# An antibody Fv against ribosomal protein uL30

The starting design is an antibody Fv that sits across a helix and the C-terminal stretch of its target, the bacterial large ribosomal subunit protein uL30. All structures and effects on binding here are computed estimates, not measurements.

Target sequence: MPGKKAAHTKKTPVKAYNRTAHDGKKSGGTVKIKWVVSFISCTDDMRQTIRGLGLRRMHQVVERQDTPAVRGMIHKVRHLVEVVE

Starting Fv: VH: QVQLVQSGAEVKKPGASVKVSCKASGYDFLFGRINWVRQAPGQGLEWMGDIIMVNGRTQYDKKFQGRVTMTRDTSISTAYMELSRLRSDDTAVYYCARQWWDPSSTRFGAVWGQGTTVTVSS VL: DIQMTQSPSFLSASVGDRVTITCRASQGISGYLAWYQQKPEKAPKRLIYAASNLQSGVPSRFSGSGSGTEFTLTISSLQPEDFATYYCQQRYSVPYTFGQGTKLEIK

Numbering runs sequentially along each chain rather than by an antibody scheme, and binder residues are marked heavy or light.

On the helical side, heavy Trp101 lies against target Arg71, Ile74 and the nearby Val83, while heavy Pro103 rests on target His75. Heavy Phe31 and Asp28 meet target Arg78, the latter through a salt bridge. At the target's acidic end, Glu82 pairs with heavy Arg33, and Glu85 is surrounded by heavy Gln99 and light Arg46, Tyr49, Ala50 and Arg91. Light Tyr32 covers target Lys32 and Val84.

## CDR-H3 between the C-terminus and the helix

The first design makes the swap heavy Phe108His in CDR-H3, where the phenylalanine leans on target Val83. The prediction is an improvement on the start, so this becomes the running best. The pose shifts, and the histidine lies against target Glu85 and hydrogen-bonds to it. Elsewhere, heavy Phe31 reaches target His79 and heavy Asp28 loses its salt bridge. A polar side chain probably suits the neighbouring carboxylate better than a phenyl ring does.

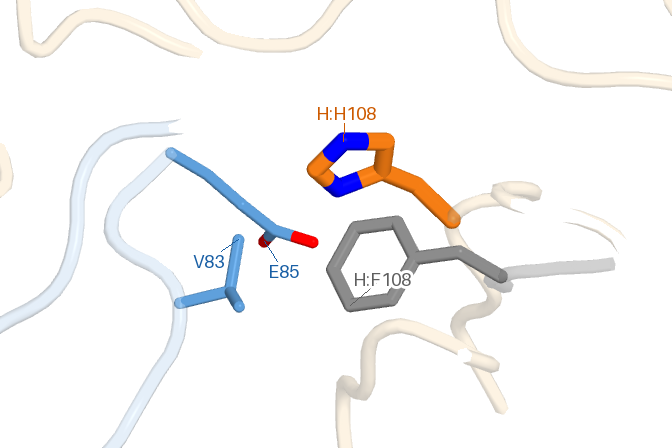
Heavy Phe108His beside target Val83 and Glu85, with the old side chain gray, the new one orange and target residues blue. Here and below, any dashes link polar atoms that lie close in one sampled model; a bond that most other predictions lack is treated as absent in the text.

The next design pairs heavy Pro103Phe with heavy Thr106Gly. The proline sits on target His75, and the threonine now touches target Arg71. This variant is predicted to bind more avidly than the running best, and both swaps are carried forward. In a shifted pose, the phenylalanine takes over at His75, the glycine only grazes the target, and heavy Ser104 gains a backbone hydrogen bond to Arg71. An aromatic face against the histidine could help, as could a more flexible loop, but the pair cannot separate these effects.

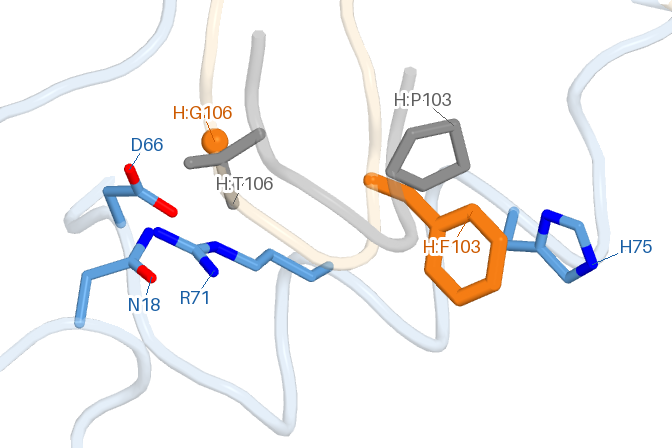
Heavy Pro103Phe and Thr106Gly with target Asn18, Asp66, Arg71 and His75.

## Heavy-chain contacts along the helix and acidic end

Heavy Phe31Ser changes the CDR-H1 residue lying across target Arg78 and His79. With serine there, the Fv is expected to bind less strongly, and the phenylalanine stays. The serine finds no lasting contact with the target, presumably being too small and polar to cover the arginine's stalk and the histidine ring.

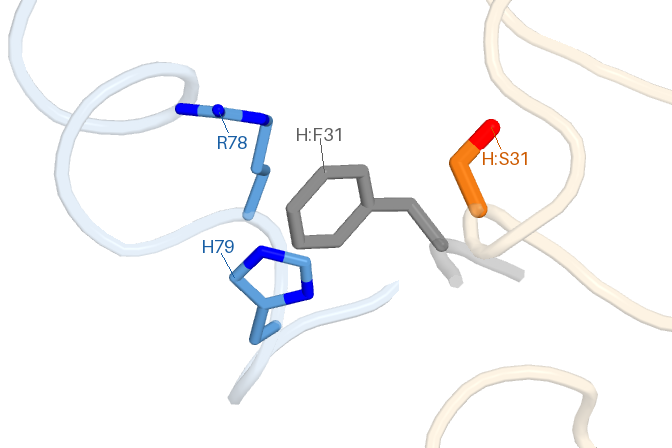
Heavy Phe31Ser with target Arg78 and His79.

Heavy Phe103Leu puts an aliphatic side chain in place of the ring on target His75. The modelled interface is worse than that of the running best, so the swap is dropped. Leucine still meets His75 and adds both packing and a backbone hydrogen bond at target Arg71. Those contacts do not explain the decline, though a flat ring may simply fit the histidine better.

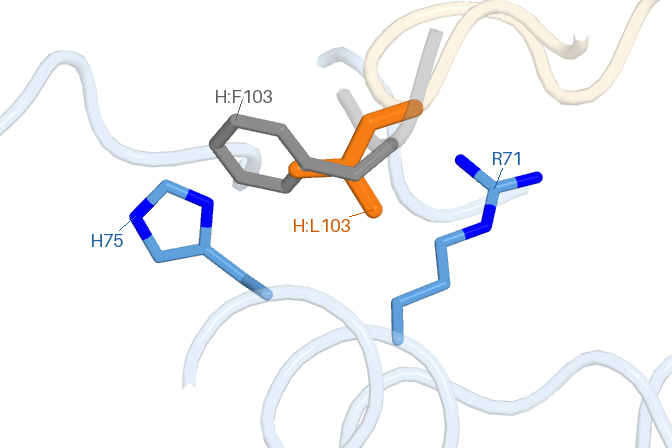
Heavy Phe103Leu with target Arg71 and His75.

Heavy His108Ser replaces the histidine that both touches and hydrogen-bonds to target Glu85. The prediction is essentially no change from the running best, which keeps its histidine. Serine preserves the hydrogen bond without the packing, suggesting that polarity matters more than bulk here.

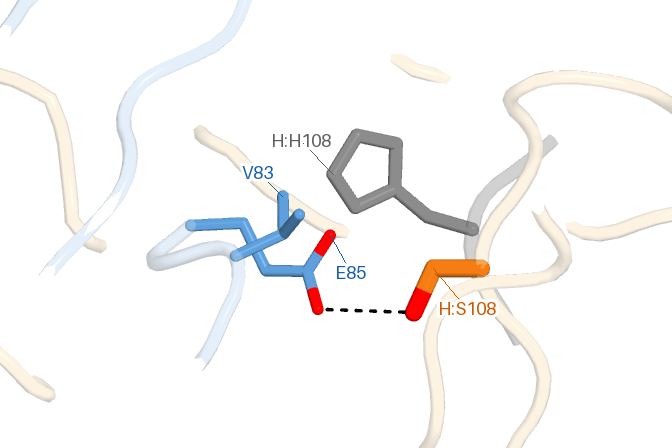
Heavy His108Ser with target Val83 and Glu85.

In CDR-H1, heavy Arg33Asn replaces the arginine that lies along target Glu82 and forms a salt bridge with it. The variant is predicted to bind far less avidly than the running best and is set aside. The pose moves, and asparagine hardly reaches the glutamate. Losing both length and charge is a plausible cause.

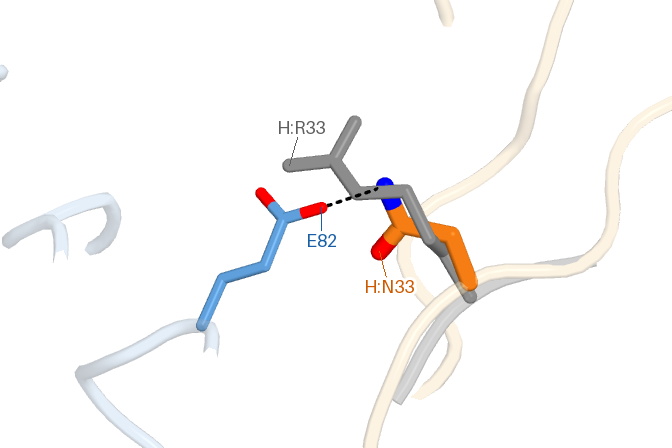
Heavy Arg33Asn with target Glu82, the old binder laid onto the new pose.

Heavy Trp101Leu changes the CDR-H3 residue that now spans target Val31, Arg71, Ile74 and Val83. Bearing leucine, the Fv is expected to bind less strongly, so tryptophan remains. Only the Val83 contact survives, and heavy Ser104 loses its hydrogen bond to Arg71. This largely hydrophobic patch seems to need the breadth of the indole.

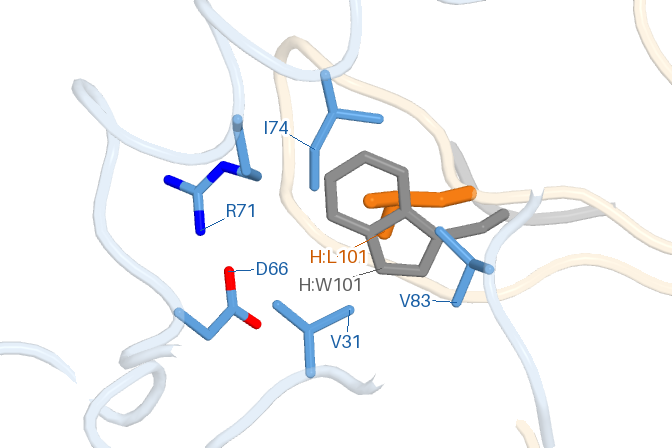
Heavy Trp101Leu with target Val31, Asp66, Arg71, Ile74 and Val83.

## The middle of CDR-H3 and the CDR-H2 edge

Heavy Ser105Gln lengthens a side chain that only brushes target Arg71. The computed interface is worse than that of the running best, and serine is retained. Glutamine makes no firmer contact, while in the shifted pose heavy Trp101 leaves target Arg71 and Ile74 and heavy His108 loses its hydrogen bond to target Glu85. The cost appears indirect, arising from how the loop sits.

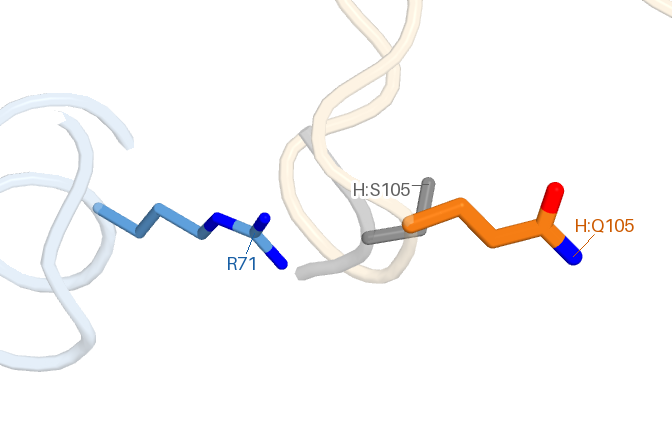
Heavy Ser105Gln with target Arg71, the old binder laid onto the new pose.

Heavy Phe103Tyr adds a hydroxyl to the ring resting on target His75. No real change from the running best is predicted, and phenylalanine stays. The pose adjusts, with tyrosine holding His75 and also touching target Arg71. Taken with the leucine design, this suggests a preference for an aromatic ring, with or without the hydroxyl.

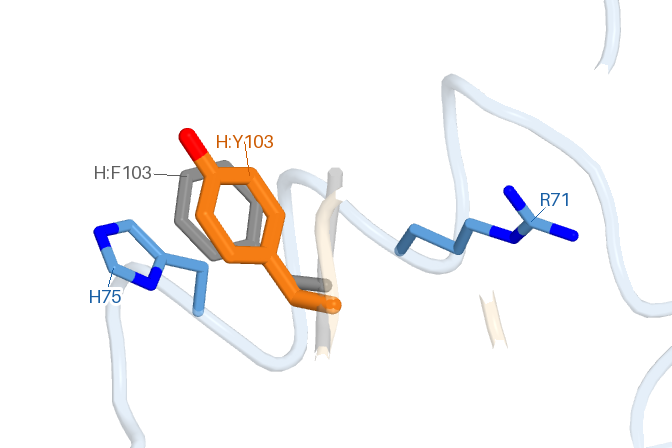
Heavy Phe103Tyr with target Arg71 and His75.

Heavy Ser105Lys puts a positive charge where serine skims target Arg71. This variant is expected to bind less avidly than the running best and is not kept. Lysine stays at the margin as the pose shifts. Heavy Phe103 and His108 pick up packing, but heavy Ser104 loses its bond to Arg71. Charge repulsion is possible, although the result with neutral glutamine points more toward size or loop shape.

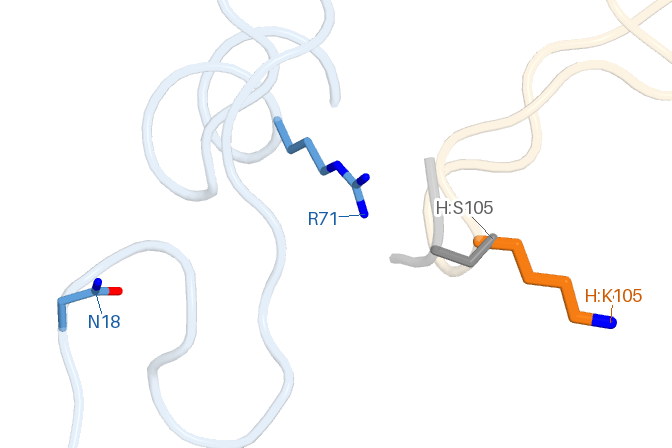
Heavy Ser105Lys with target Asn18 and Arg71.

Another design combines heavy Asn55Trp in CDR-H2 with heavy Ser105Glu. The old residues make only glancing contact, with target Val37 and Arg71 respectively. With both swaps, the Fv is predicted to bind far less strongly, and neither is carried forward. The tryptophan settles against target Val37 and His79 and hydrogen-bonds to the His79 backbone, while the glutamate remains peripheral. The pose changes, costing heavy His108 its bond to target Glu85 and light Tyr32 its contact with target Val84. Disturbance at the target's C-terminus may outweigh the new contacts, but neither swap can be blamed alone.

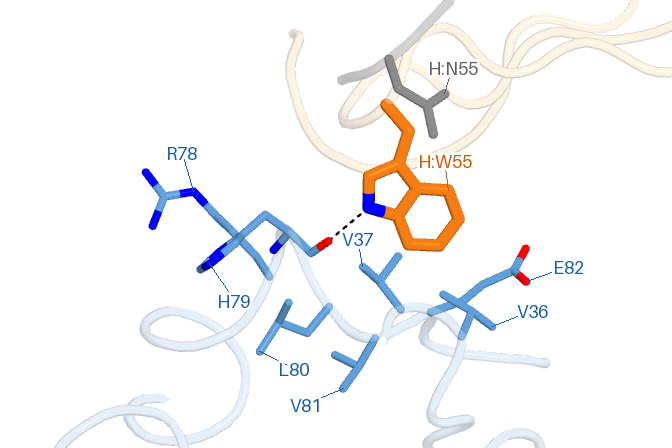
Heavy Asn55Trp with target residues including Val37, Arg78 and His79, the old binder laid onto the new pose.

Heavy Trp101Glu and heavy Phe103Gln together replace the indole on the patch around target Ile74 and Val83 and the ring on target His75. The predicted interface is far worse than that of the running best, and both aromatics stay. The Fv cannot be placed reliably, so there are no new contacts to interpret. Polar side chains presumably make poor substitutes for those broad packing surfaces.

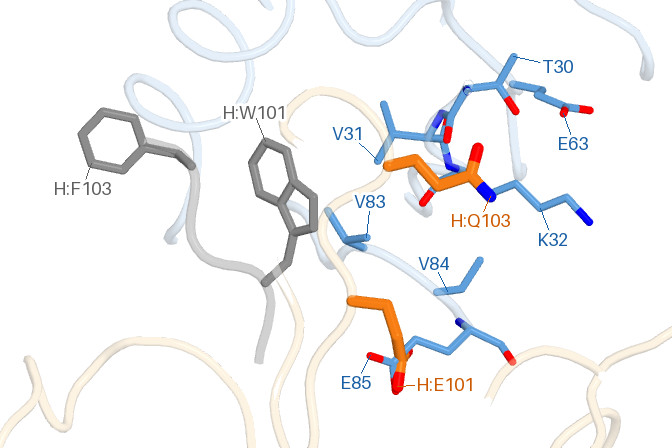
Heavy Trp101Glu and Phe103Gln laid onto the earlier design's pose, with target residues including Val31, Lys32, Val83 and Glu85.

Heavy Ser105Met brings a hydrophobic side chain to serine's marginal position by target Arg71. The prediction is a regression from the running best, so serine remains. Methionine scarcely engages the arginine, and the altered pose lacks the hydrogen bonds from heavy Ser104 and His108. Polar, charged and hydrophobic replacements all fare worse, which suggests that this position needs to be small.

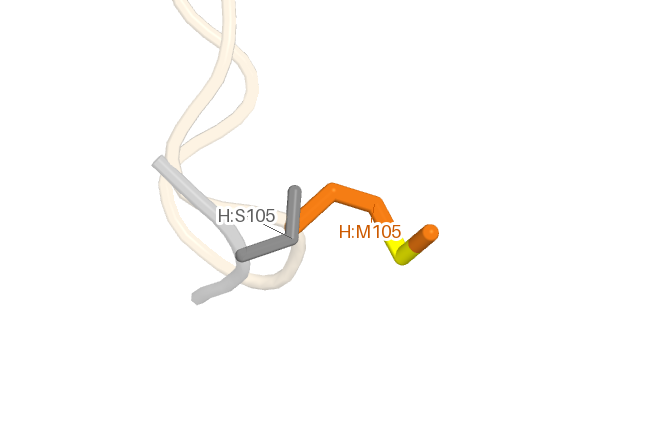
Heavy Ser105Met, the old binder laid onto the new pose, with no target residue near enough to draw.

Heavy Gly106Tyr adds a ring where glycine passes lightly by target Asp66 and Arg71. The variant is expected to bind about as well as the running best, which keeps glycine. In the shifted pose, tyrosine lies on Arg71 and heavy Phe103 reaches target Ile74 and Arg78. Meanwhile heavy Trp101 leaves Arg71, and heavy Ser104 and His108 lose their hydrogen bonds. The gains and losses may roughly cancel.

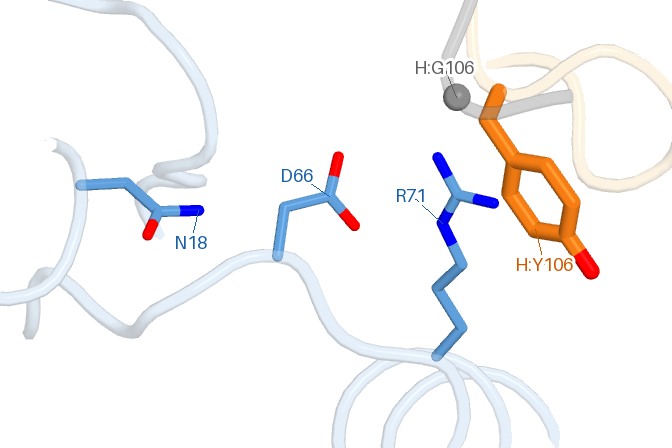
Heavy Gly106Tyr with target Asn18, Asp66 and Arg71.

## CDR-L1 and CDR-H1

Light Ser30Thr adds a methyl group to a CDR-L1 residue that by now only just meets target Lys32. With threonine, the predicted binding strength is about unchanged, and the swap is not adopted. The pose moves and threonine has no consistent target partner, so this edge position probably contributes little.

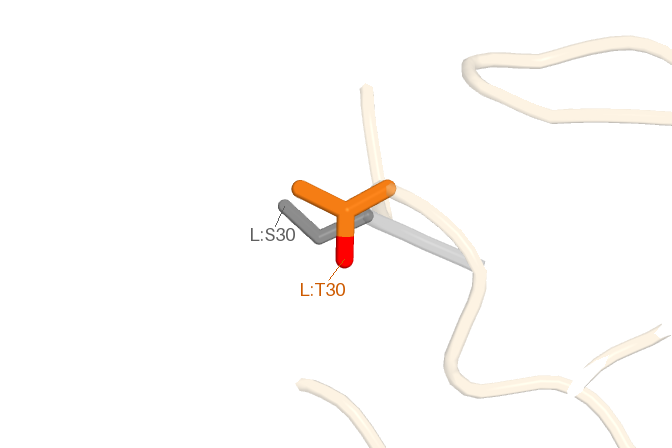
Light Ser30Thr, the old binder laid onto the new pose, with no target residue near enough to draw.

Heavy Arg33Lys exchanges the arginine paired with target Glu82 for another cation. The computed interface is far worse than that of the running best, and arginine stays. Lysine keeps both the salt bridge and the packing, although light Tyr32 and Ala50 no longer pack against target Glu85. These changes hardly account for so large a drop. Since asparagine also fares badly, the reach and hydrogen-bonding geometry of the guanidinium group may be what counts.

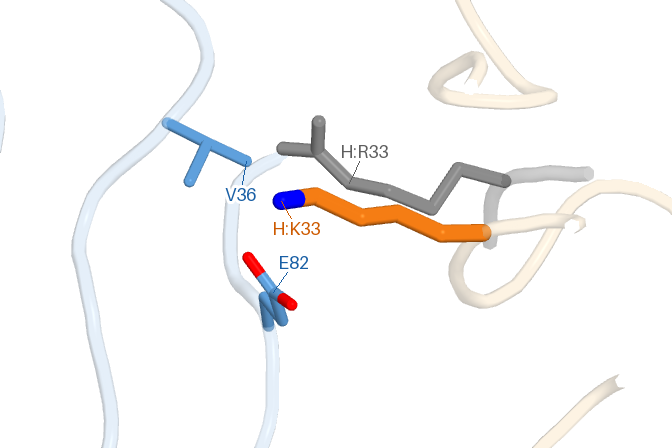
Heavy Arg33Lys with target Val36 and Glu82.

Heavy Phe31Ile puts a branched aliphatic side chain in place of the ring on target Arg78 and His79. The prediction is an improvement on the running best, and the swap is kept. Isoleucine holds both contacts in a shifted pose, where heavy Asp28 hydrogen-bonds to His79 and heavy Val54 meets target Val37. Heavy Trp101 gives up target Val31, and heavy Ser104 its bond to target Arg71. Given the serine result, the site probably needs hydrophobic cover, with a more compact group letting the nearby loops settle in.

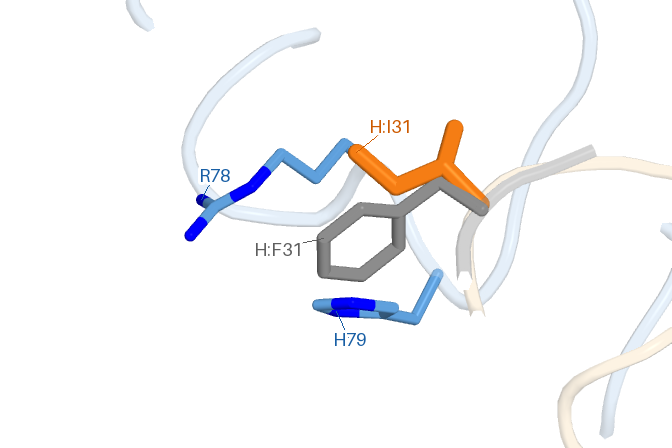
Heavy Phe31Ile with target Arg78 and His79.

## The whole interface

The best design overall carries heavy Phe31Ile, Pro103Phe, Thr106Gly and Phe108His. It is predicted to bind far better than the start, and its interface is modelled with confidence.

Final Fv: VH: QVQLVQSGAEVKKPGASVKVSCKASGYDFLIGRINWVRQAPGQGLEWMGDIIMVNGRTQYDKKFQGRVTMTRDTSISTAYMELSRLRSDDTAVYYCARQWWDFSSGRHGAVWGQGTTVTVSS VL: DIQMTQSPSFLSASVGDRVTITCRASQGISGYLAWYQQKPEKAPKRLIYAASNLQSGVPSRFSGSGSGTEFTLTISSLQPEDFATYYCQQRYSVPYTFGQGTKLEIK

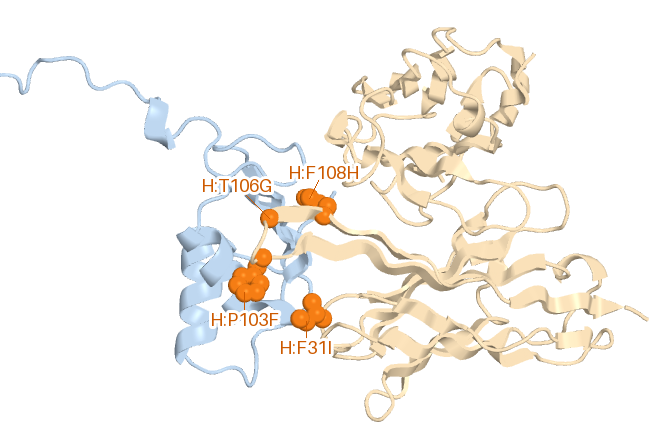
The whole final complex, with the target pale blue, the binder pale orange and the side chains that differ from the start as orange spheres.

Along the target's helix, the predictions favor well-fitted packing groups: tryptophan at heavy 101 over Arg71, Ile74 and the adjacent Val83, phenylalanine or tyrosine at heavy 103 on His75, and isoleucine at heavy 31 against Arg78 and His79. At the target's acidic end, they favor arginine specifically at heavy 33 for Glu82, and a polar residue such as histidine or serine at heavy 108 for Glu85. Heavy Gln99 and light Tyr32, Arg46, Tyr49 and Ala50 complete the site around that last glutamate, though none of them is varied here.

Heavy 106 accepts glycine or tyrosine, and light 30 serine or threonine. The predictions argue against longer side chains at heavy 105, serine at heavy 31, giving up the aromatics at heavy 101 and 103, and treating lysine as a stand-in for heavy Arg33.